# Substitutions in a nanobody against a FimD/PapC C-terminal domain

How can a binder grip a surface where many residues have no side chain to offer? The target, a FimD/PapC C-terminal domain-containing protein from Enterobacteriaceae, presented that problem: its site mixed glycine-rich strands and loops with hydrophobic and charged side chains. The binder was a 119-residue nanobody, numbered here sequentially rather than by an antibody scheme. All structures and outcomes were computed, and none was confirmed by experiment.

Target sequence: MADFNTRVGRRVLMTLLYRGLPVPFGAEAKLKEGGSGIVGDDGQVYLTGVPEEGEISVAWSGAKQCTVHYHLAEQPEGASIIMQEEECH

Starting nanobody: QVQLVESGGGLVQAGGSLRLSCAASGIISSIAFEGWYRQAPGKERELVAGIVLEIDKPYYADSVKGRFTISRDNAKNTVYLQMNSLKPEDTAVYYCAAYEPNSPEGAYWGQGTQVTVSS

The predicted pose of the binder on its target:
Amino acid sequence: MADFNTRVGRRVLMTLLYRGLPVPFGAEAKLKEGGSGIVGDDGQVYLTGVPEEGEISVAWSGAKQCTVHYHLAEQPEGASIIMQEEECH
Amino acid sequence: QVQLVESGGGLVQAGGSLRLSCAASGIISSIAFEGWYRQAPGKERELVAGIVLEIDKPYYADSVKGRFTISRDNAKNTVYLQMNSLKPEDTAVYYCAAYEPNSPEGAYWGQGTQVTVSS
Repeated sequence: MADFNTRVGRRVLMTLLYRGLPVPFGAEAKLKEGGSGIVGDDGQVYLTGVPEEGEISVAWSGAKQCTVHYHLAEQPEGASIIMQEEECH
Repeated sequence: QVQLVESGGGLVQAGGSLRLSCAASGIISSIAFEGWYRQAPGKERELVAGIVLEIDKPYYADSVKGRFTISRDNAKNTVYLQMNSLKPEDTAVYYCAAYEPNSPEGAYWGQGTQVTVSS
């Protein structure tokens, strides 16, 4: 039986930290593969189409930016959205 | 393409309220995020409030928490910003924006609506 979900990127609610503090509200996070999201409260950003591992470019005002290198954790059965904290360097 | 039309701005006394509306038209099925930004003279445009549509999750800048509420009427494809307890510091042009993750590097923007809060 084909597993159609292994080719679809994951849905992730990611908490982004920069130097130990939440990435600023309104920052733009871009997957290398082309998806993007806007950082909200507490450094949280919702991303879809997220590969199991990769790179996210994060930018905000004044040419401030950082990069996330991530590897998605294996999910417990039943979870449809991965919740994961990442350091942005 | 998506067109956004804001309305509801105006002049109001400090402590007053306004409700902004942003009506979206066109091909809107792939919009992932809608937000209200504002820009005061000499300042950078800043996100005030936004909503992630798939998970119905609102976000607010700290400066407006407890005073502003973002909401969406899906039947009308319209997002609202209810602004209560307005302060002179809220004076700005308010812009509605819609983000489509797969579009060529863009948000769609409205024309802007002026909000002026007098003391």

In the starting model, the binder's Phe33 (CDR1) and Tyr99 (CDR3) rested on target Ile38. In CDR2, Val52, Glu54 and Ile55 surrounded target Tyr46, and Glu54 also paired with target Arg11. Binder Leu47, Tyr59 and Ala61 covered target Phe25, while Lys65 formed a salt bridge with target Asp41.

Each round changed the running best, initially this nanobody, and was compared with it. Substitutions always refer to binder residues.

## Round 1: Phe33 to Ile, Tyr59 to Arg

Changing Phe33 to Ile and Tyr59 to Arg brought a large predicted loss. Phe33 had covered target Ile38, and Tyr59 of CDR2 had lain across target Phe25, Gly40, Asp41 and Gln44. The variant could not be placed reliably on the target, so the cost of losing each aromatic ring was unknown.

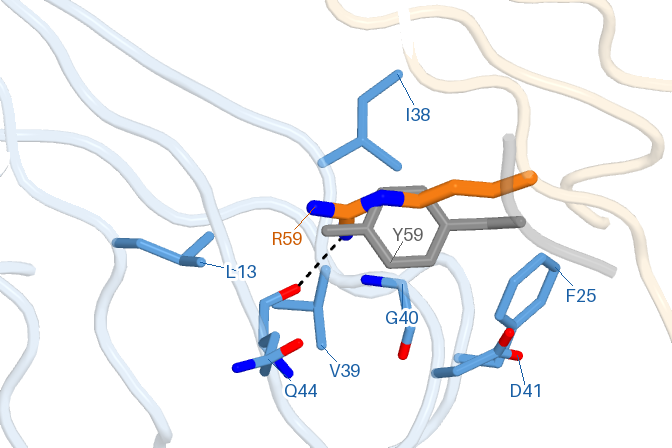
Tyr59 to Arg near target Phe25, Gly40, Asp41 and Gln44, with the old side chain gray, the new one orange and target residues blue. Throughout, dashed lines are the polar contacts of just the one model drawn; the text follows the consensus of the predictions, so the two can differ.

## Round 2: Leu53 to Ile, Asn102 to Tyr

Leu53 to Ile in CDR2 and Asn102 to Tyr in CDR3 gave a predicted gain, and both entered the running best. Neither original residue contacted the target consistently, nor did Ile53. Tyr102, however, lay against target Gly34 and Gly35, and binder Tyr59 gained a hydrogen bond to target Gln44. Glycines leave backbone exposed for a flat ring to cover, a plausible explanation, although neither substitution was tested alone.

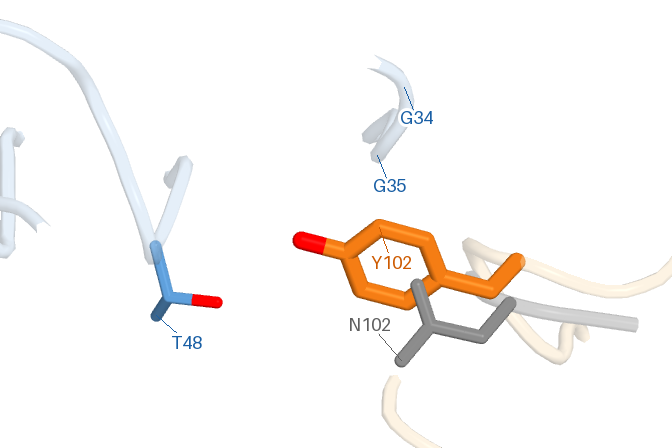
Asn102 to Tyr beside target Gly34, Gly35 and Thr48.

## Round 3: Ala32 to Asn, Glu54 to Asp

Together, Ala32 to Asn and Glu54 to Asp were predicted to stabilize the complex, and were carried forward. Asn32 in CDR1 brushed target Ser36 and Tyr46, where alanine had made no lasting contact. The shorter Asp54 kept the hydrogen bond and packing with target Tyr46; the salt bridge to target Arg11 was absent here, though present in later models of this design. Binder Tyr99 and Pro101 gained packing on target Gly37 and Gly35, respectively, while Pro101 lost a backbone hydrogen bond to target Ser36. These mixed changes offered no clear cause.

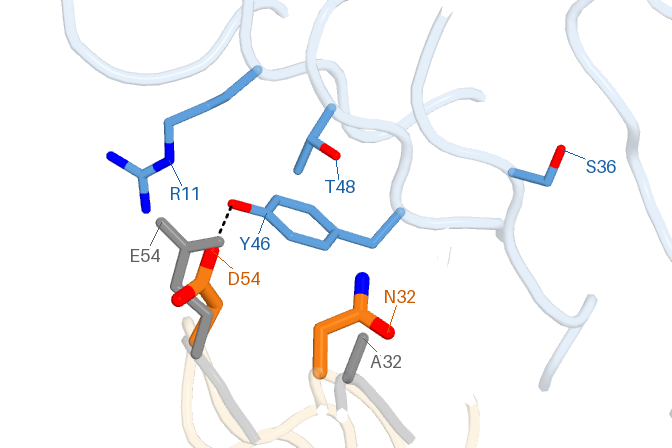
Glu54 to Asp and Ala32 to Asn with target Arg11, Ser36, Tyr46 and Thr48.

## Round 4: Ala107 to Phe

Ala107 to Phe in CDR3 produced a predicted gain and joined the running best. Alanine had made no stable contact, whereas phenylalanine reached target Ile38, probably burying more of that hydrophobic side chain. The backbone of binder Pro104 also gained a hydrogen bond to target Lys30.

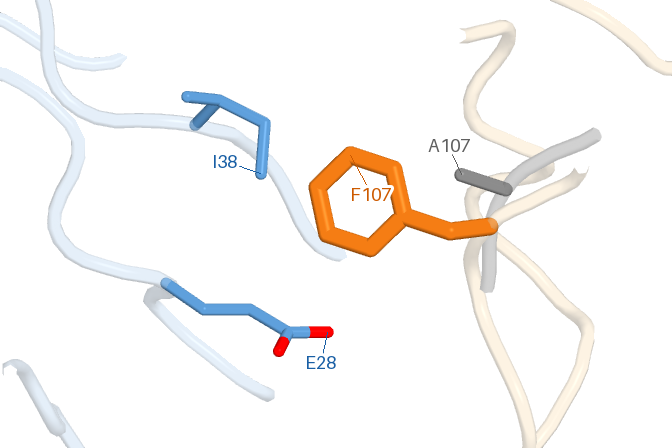
Ala107 to Phe near target Glu28 and Ile38.

## Round 5: Asp54 to Glu, Pro104 to Ile

Asp54 to Glu with Pro104 to Ile left predicted stability about the same, and the running best stood. Either acid engaged target Arg11 and Tyr46. Ile104 in CDR3 kept proline's hydrogen bond to target Lys30, understandably, since that bond came from the binder's backbone.

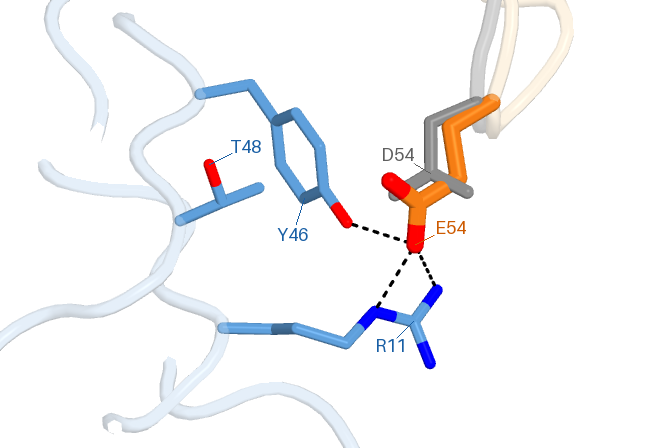
Asp54 to Glu with target Arg11, Tyr46 and Thr48.

## Round 6: Val52 to His, Ser103 to Ile

A predicted loss followed Val52 to His and Ser103 to Ile, so neither was kept. Position 103 in CDR3 stayed clear of the target. His52 still touched target Tyr46 and added a hydrogen bond to the backbone of target Ile38, but binder Asp54 lost its bonds to target Arg11 and Tyr46, and Tyr59 its bond to target Gln44. The bulkier ring may have disturbed its neighbors, outweighing its own new bond.

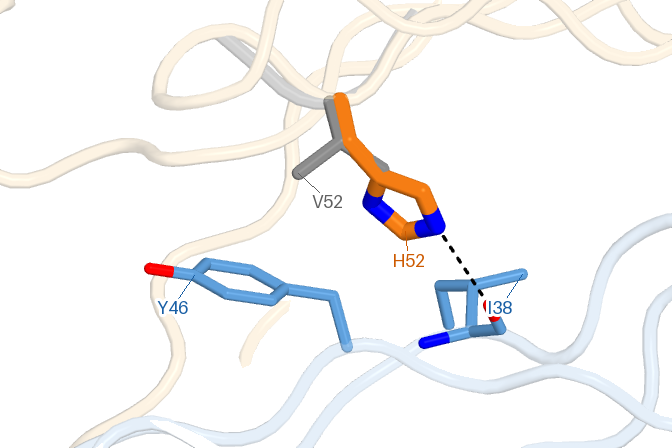
Val52 to His near target Ile38 and Tyr46.

## Round 7: Phe33 to Leu, Val52 to Ile

Phe33 to Leu and Val52 to Ile were predicted to destabilize the complex severely, and were discarded. Ile52 still met target Tyr46, but Leu33 only grazed target Ile38. Hydrogen bonds from binder Tyr59 to target Gln44 and binder Pro104 to target Lys30 disappeared. Both substitutions preserved hydrophobicity, suggesting that shape mattered at one position or both.

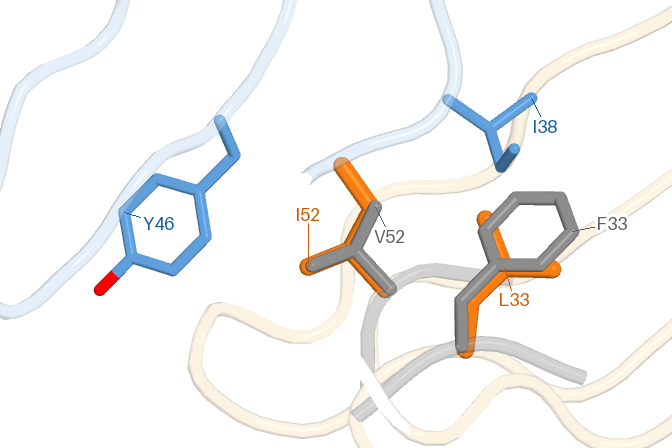
Val52 to Ile and Phe33 to Leu with target Ile38 and Tyr46.

## Round 8: Glu34 to Met

Glu34 to Met in CDR1 made little predicted difference and was not adopted. Neither side chain engaged the target consistently, which probably explains why the charge was dispensable.

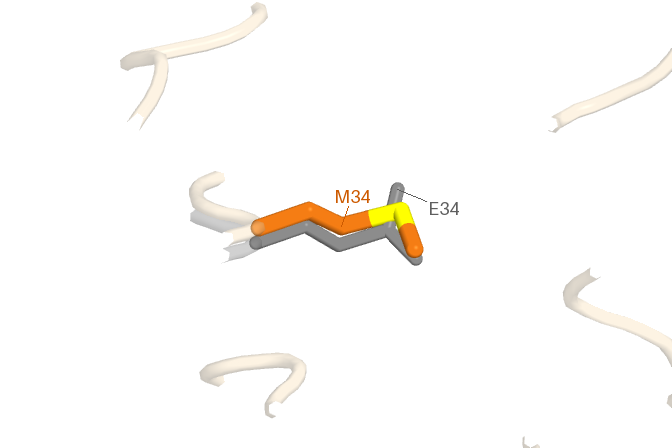
Glu34 to Met, with no target residue close enough to draw.

## Round 9: Ser103 to Gly

Ser103 to Gly was predicted to be roughly neutral, leaving the running best in place. Neither residue held a contact with the target. Neighboring Pro104 lost its backbone hydrogen bond to target Lys30, so that bond apparently contributed little.

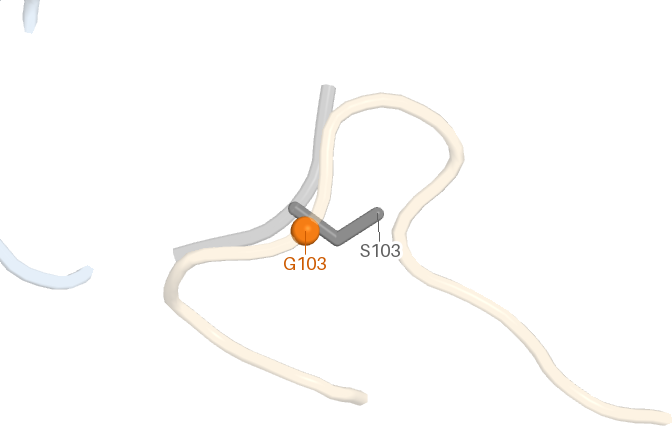
Ser103 to Gly, with no target residue within drawing range.

## Round 10: Phe33 to Gly, Pro104 to Gly

With Phe33 to Gly and Pro104 to Gly came a large predicted loss, and both were dropped. Gly33 left target Ile38, which binder Leu47 now touched, and Gly104 traded the bond to target Lys30 for a glancing contact with target Gly34. Binder Tyr59 and Tyr99 lost hydrogen bonds to target Gln44 and Glu28, respectively. Since position 104 had tolerated isoleucine, the missing ring was the likelier cause of this rearrangement.

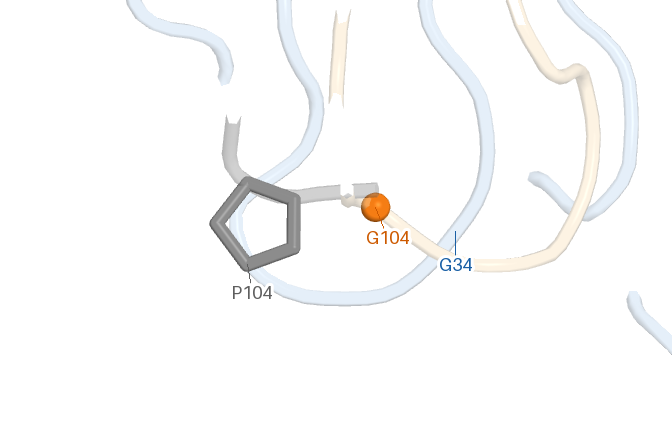
Pro104 to Gly near target Gly34, with the old binder laid onto the new pose.

## Round 11: Val52 to Gly, Tyr99 to Ile

Combining Val52 to Gly with Tyr99 to Ile was predicted to destabilize the complex greatly, and the pair was rejected. Val52 had rested on target Tyr46, while Tyr99 had spanned target Glu28, Ser36, Gly37 and Ile38. No trustworthy binding arrangement emerged, so this round could not separate their effects.

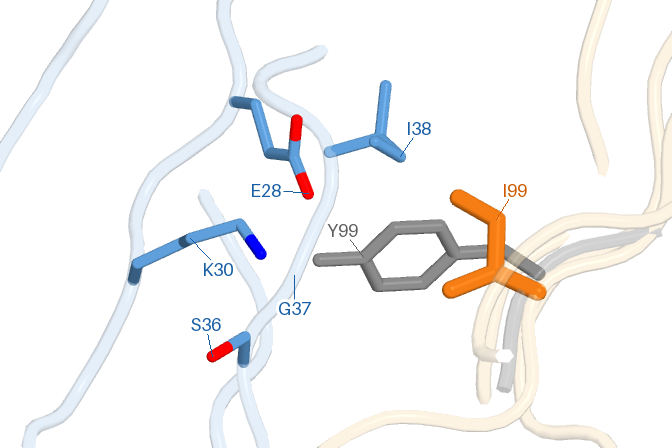
Tyr99 to Ile near target Glu28, Ser36, Gly37 and Ile38, with the variant laid onto the earlier design's pose.

## Round 12: Tyr59 to Ile, Tyr99 to Pro

Tyr59 to Ile and Tyr99 to Pro yielded no clear predicted change and were not retained. Ile59 still covered target Phe25 and Gly40 but left Asp41 and Gln44, and Pro99 merely skimmed target Ser36. Binder Pro101 and Tyr102 also lost contacts. New ones may have compensated: binder Lys57 hydrogen-bonded to target Gln44, and Phe107 reached target Glu28. Despite their broad contacts, neither tyrosine appeared indispensable.

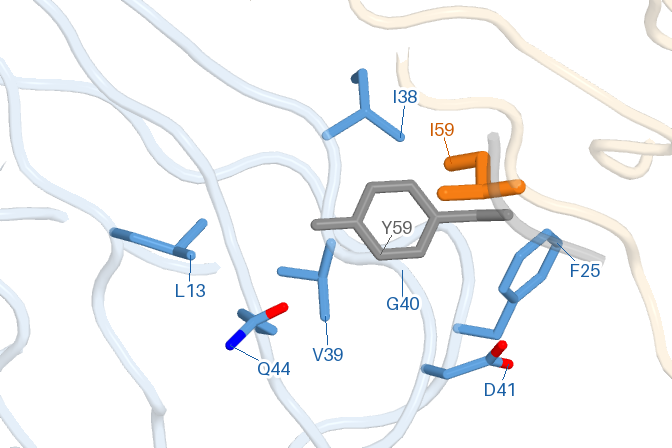
Tyr59 to Ile near target Phe25, Gly40, Asp41 and Gln44.

## Round 13: Asp54 to Glu, Ser103 to Gly

Predicted stability hardly moved with Asp54 to Glu and Ser103 to Gly, so the running best remained. Glutamate again preserved the bonds to target Arg11 and Tyr46, while Gly103 made no contact and binder Pro104 again lost its bond to target Lys30. The acid's length seemed unimportant.

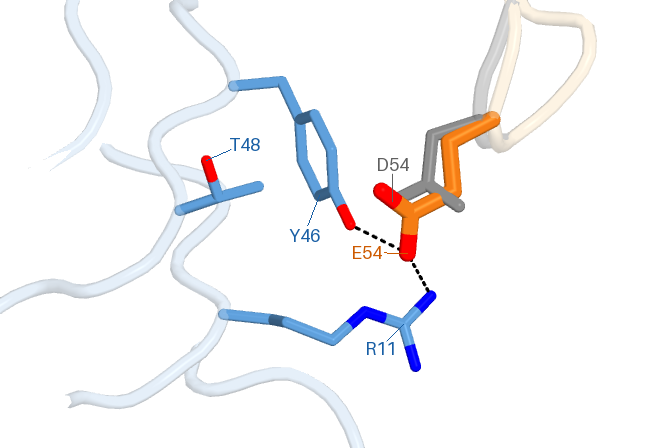
Asp54 to Glu beside target Arg11, Tyr46 and Thr48.

## Round 14: Asp54 to Tyr, Phe107 to Val

Asp54 to Tyr and Phe107 to Val incurred a large predicted loss and were set aside. Tyr54 lay against target Arg11 and Tyr46 and hydrogen-bonded to the arginine, but the salt bridge and the hydrogen bond to Tyr46 were gone. Val107 fell short of target Ile38, undoing the contact from round 4, and binder Pro104 let go of target Lys30. Both substitutions plausibly contributed.

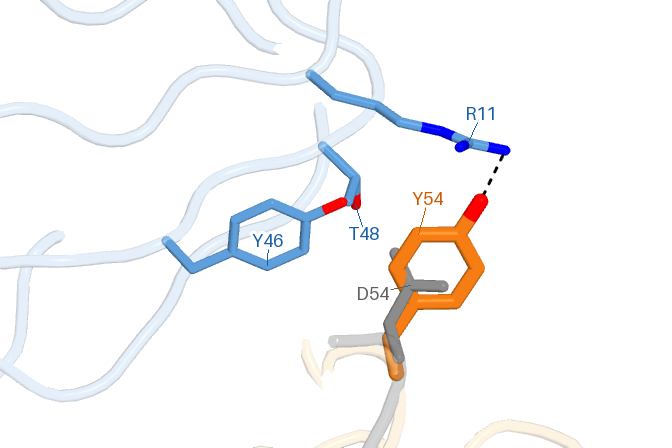
Asp54 to Tyr with target Arg11, Tyr46 and Thr48.

## Round 15: Asp54 to Ile, Lys57 to Arg

The pairing of Asp54 to Ile and Lys57 to Arg was predicted to destabilize the complex and went no further. Ile54 touched target Tyr46 but could not make the acid's polar bonds, the likeliest cost. Position 57 in CDR2 shifted its faint contact from target Gln44 to Asp41, and binder Tyr59 lost its bond to Gln44. New hydrogen bonds from binder Asn32 and Glu44 to the target backbone evidently did not compensate.

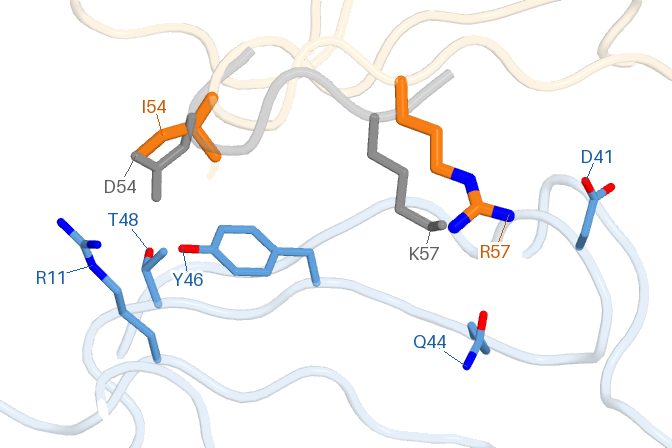
Asp54 to Ile and Lys57 to Arg near target Arg11, Asp41, Gln44 and Tyr46.

## Round 16: Val52 to Gly

On its own, Val52 to Gly caused a large predicted loss and was not kept. Contact with target Tyr46 vanished, along with the same polar bonds of binder Asp54 and Tyr59 that round 6 had lost. Valine therefore seemed to hold CDR2 in place, and its removal alone could account for the loss in round 11.

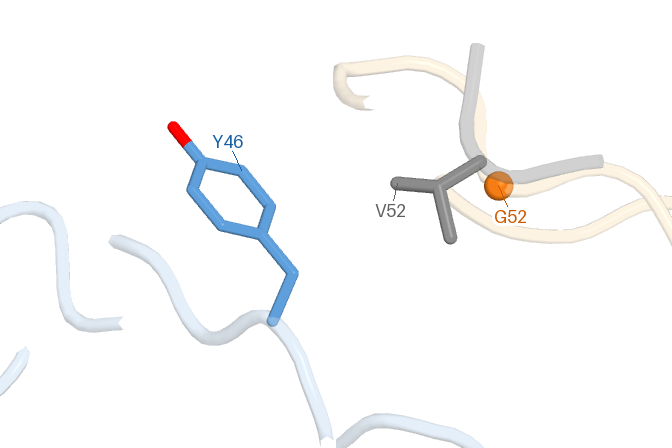
Val52 to Gly beside target Tyr46.

## Round 17: Phe33 to Met, Ile55 to Thr

Phe33 to Met with Ile55 to Thr led to a steep predicted loss, and the running best was unchanged. The original residues had covered target Ile38 and Tyr46, respectively. The variant had no dependable modelled position, so thinner hydrophobic packing at either spot was only a possible explanation.

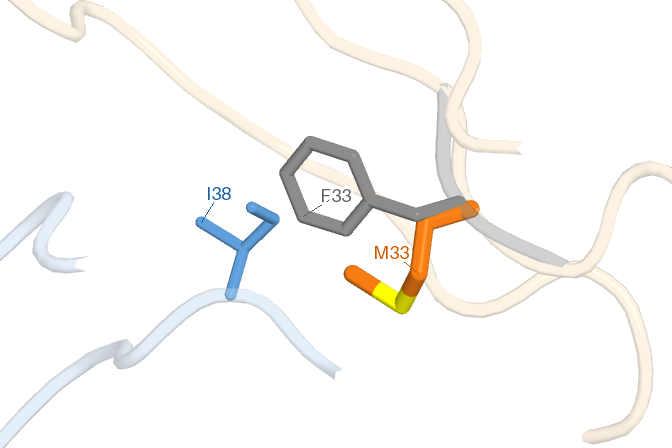
Phe33 to Met near target Ile38, with the variant laid onto the earlier design's pose.

## Round 18: Asp56 to Gly, Pro58 to Leu, Pro101 to Asn

Asp56 to Gly, Pro58 to Leu and Pro101 to Asn delivered a predicted gain, and all entered the running best. Positions 56 and 58 in CDR2 had no regular target contact before or after. Asn101 in CDR3 kept proline's packing on target Gly35 and backbone hydrogen bond with Ser36, adding packing on Ser36 and a hydrogen bond to target Thr48.

Binder Tyr59 moved from target Asp41 and Gln44 to Ile38, hydrogen-bonding to its backbone, and framework Glu44 bonded to the backbone of target Gly62. The new amide, a reshaped CDR2 or both could have been responsible.

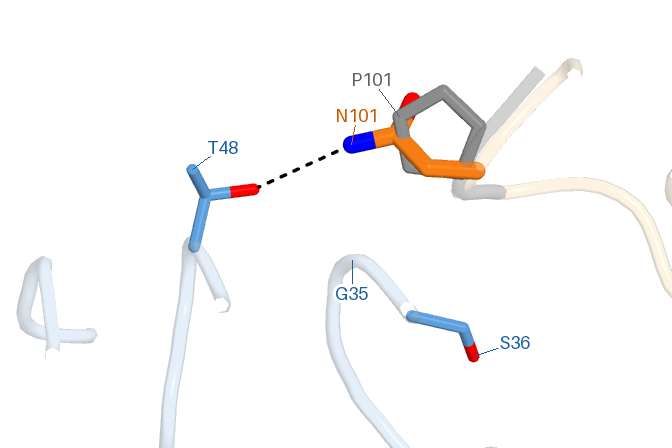
Pro101 to Asn with target Gly35, Ser36 and Thr48.

## Round 19: Phe33 to Leu

Phe33 to Leu alone was predicted to destabilize the complex sharply, and was discarded. Leucine still met target Ile38, but binder Tyr59 lost its hold on target Ile38 and Val39. The phenyl ring may have supported the surrounding interface in a way that a smaller hydrophobe could not.

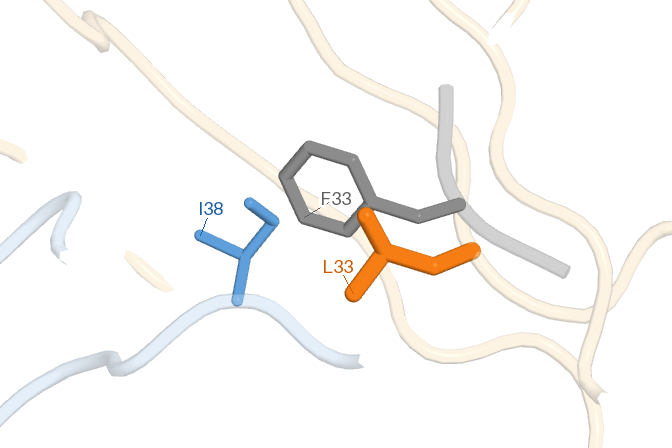
Phe33 to Leu beside target Ile38.

## What this target wants from a binder

The best design overall came from round 18 and carried the substitutions of rounds 2, 3, 4 and 18. It showed a large predicted gain over the start, with a confidently modelled interface.

Final nanobody: QVQLVESGGGLVQAGGSLRLSCAASGIISSINFEGWYRQAPGKERELVAGIVIDIGKLYYADSVKGRFTISRDNAKNTVYLQMNSLKPEDTAVYYCAAYENYSPEGFYWGQGTQVTVSS

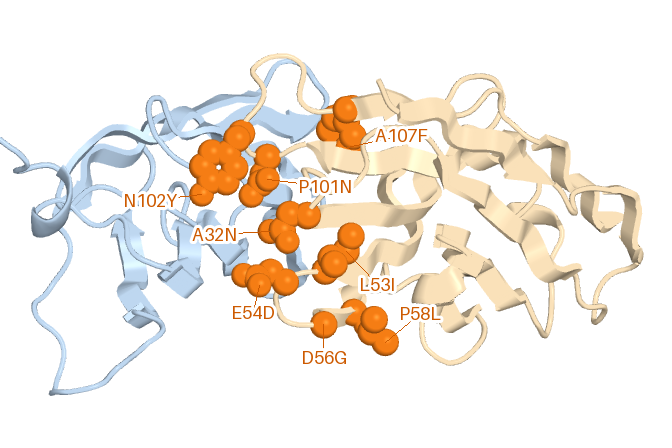
The final complex, with the target pale blue, the binder pale orange and side chains that differ from the start as orange spheres.

The predictions favored hydrophobic cover on target Ile38, from phenylalanines at binder positions 33 and 107. Around target Tyr46 they favored a compact valine at 52 and an acid, Asp or Glu, at 54 that could also pair with target Arg11. Binder Ile55 completed that packing but was never changed alone.

Along the target's Gly34 to Ser36 loop, the favored design offered Tyr102 and Asn101, both also hydrogen-bonding to target Thr48, although each arrived with other substitutions. Framework contacts with target Phe25 and Asp41 persisted but went untested. Binder positions 34, 103 and 104 tolerated some change, as did 59 and 99 together.

The predictions argued against replacing Phe33, even with leucine, and against removing the side chain of Val52. On evidence from paired substitutions, they also disfavored enlarging Val52, shrinking Phe107 and giving up the charge at 54.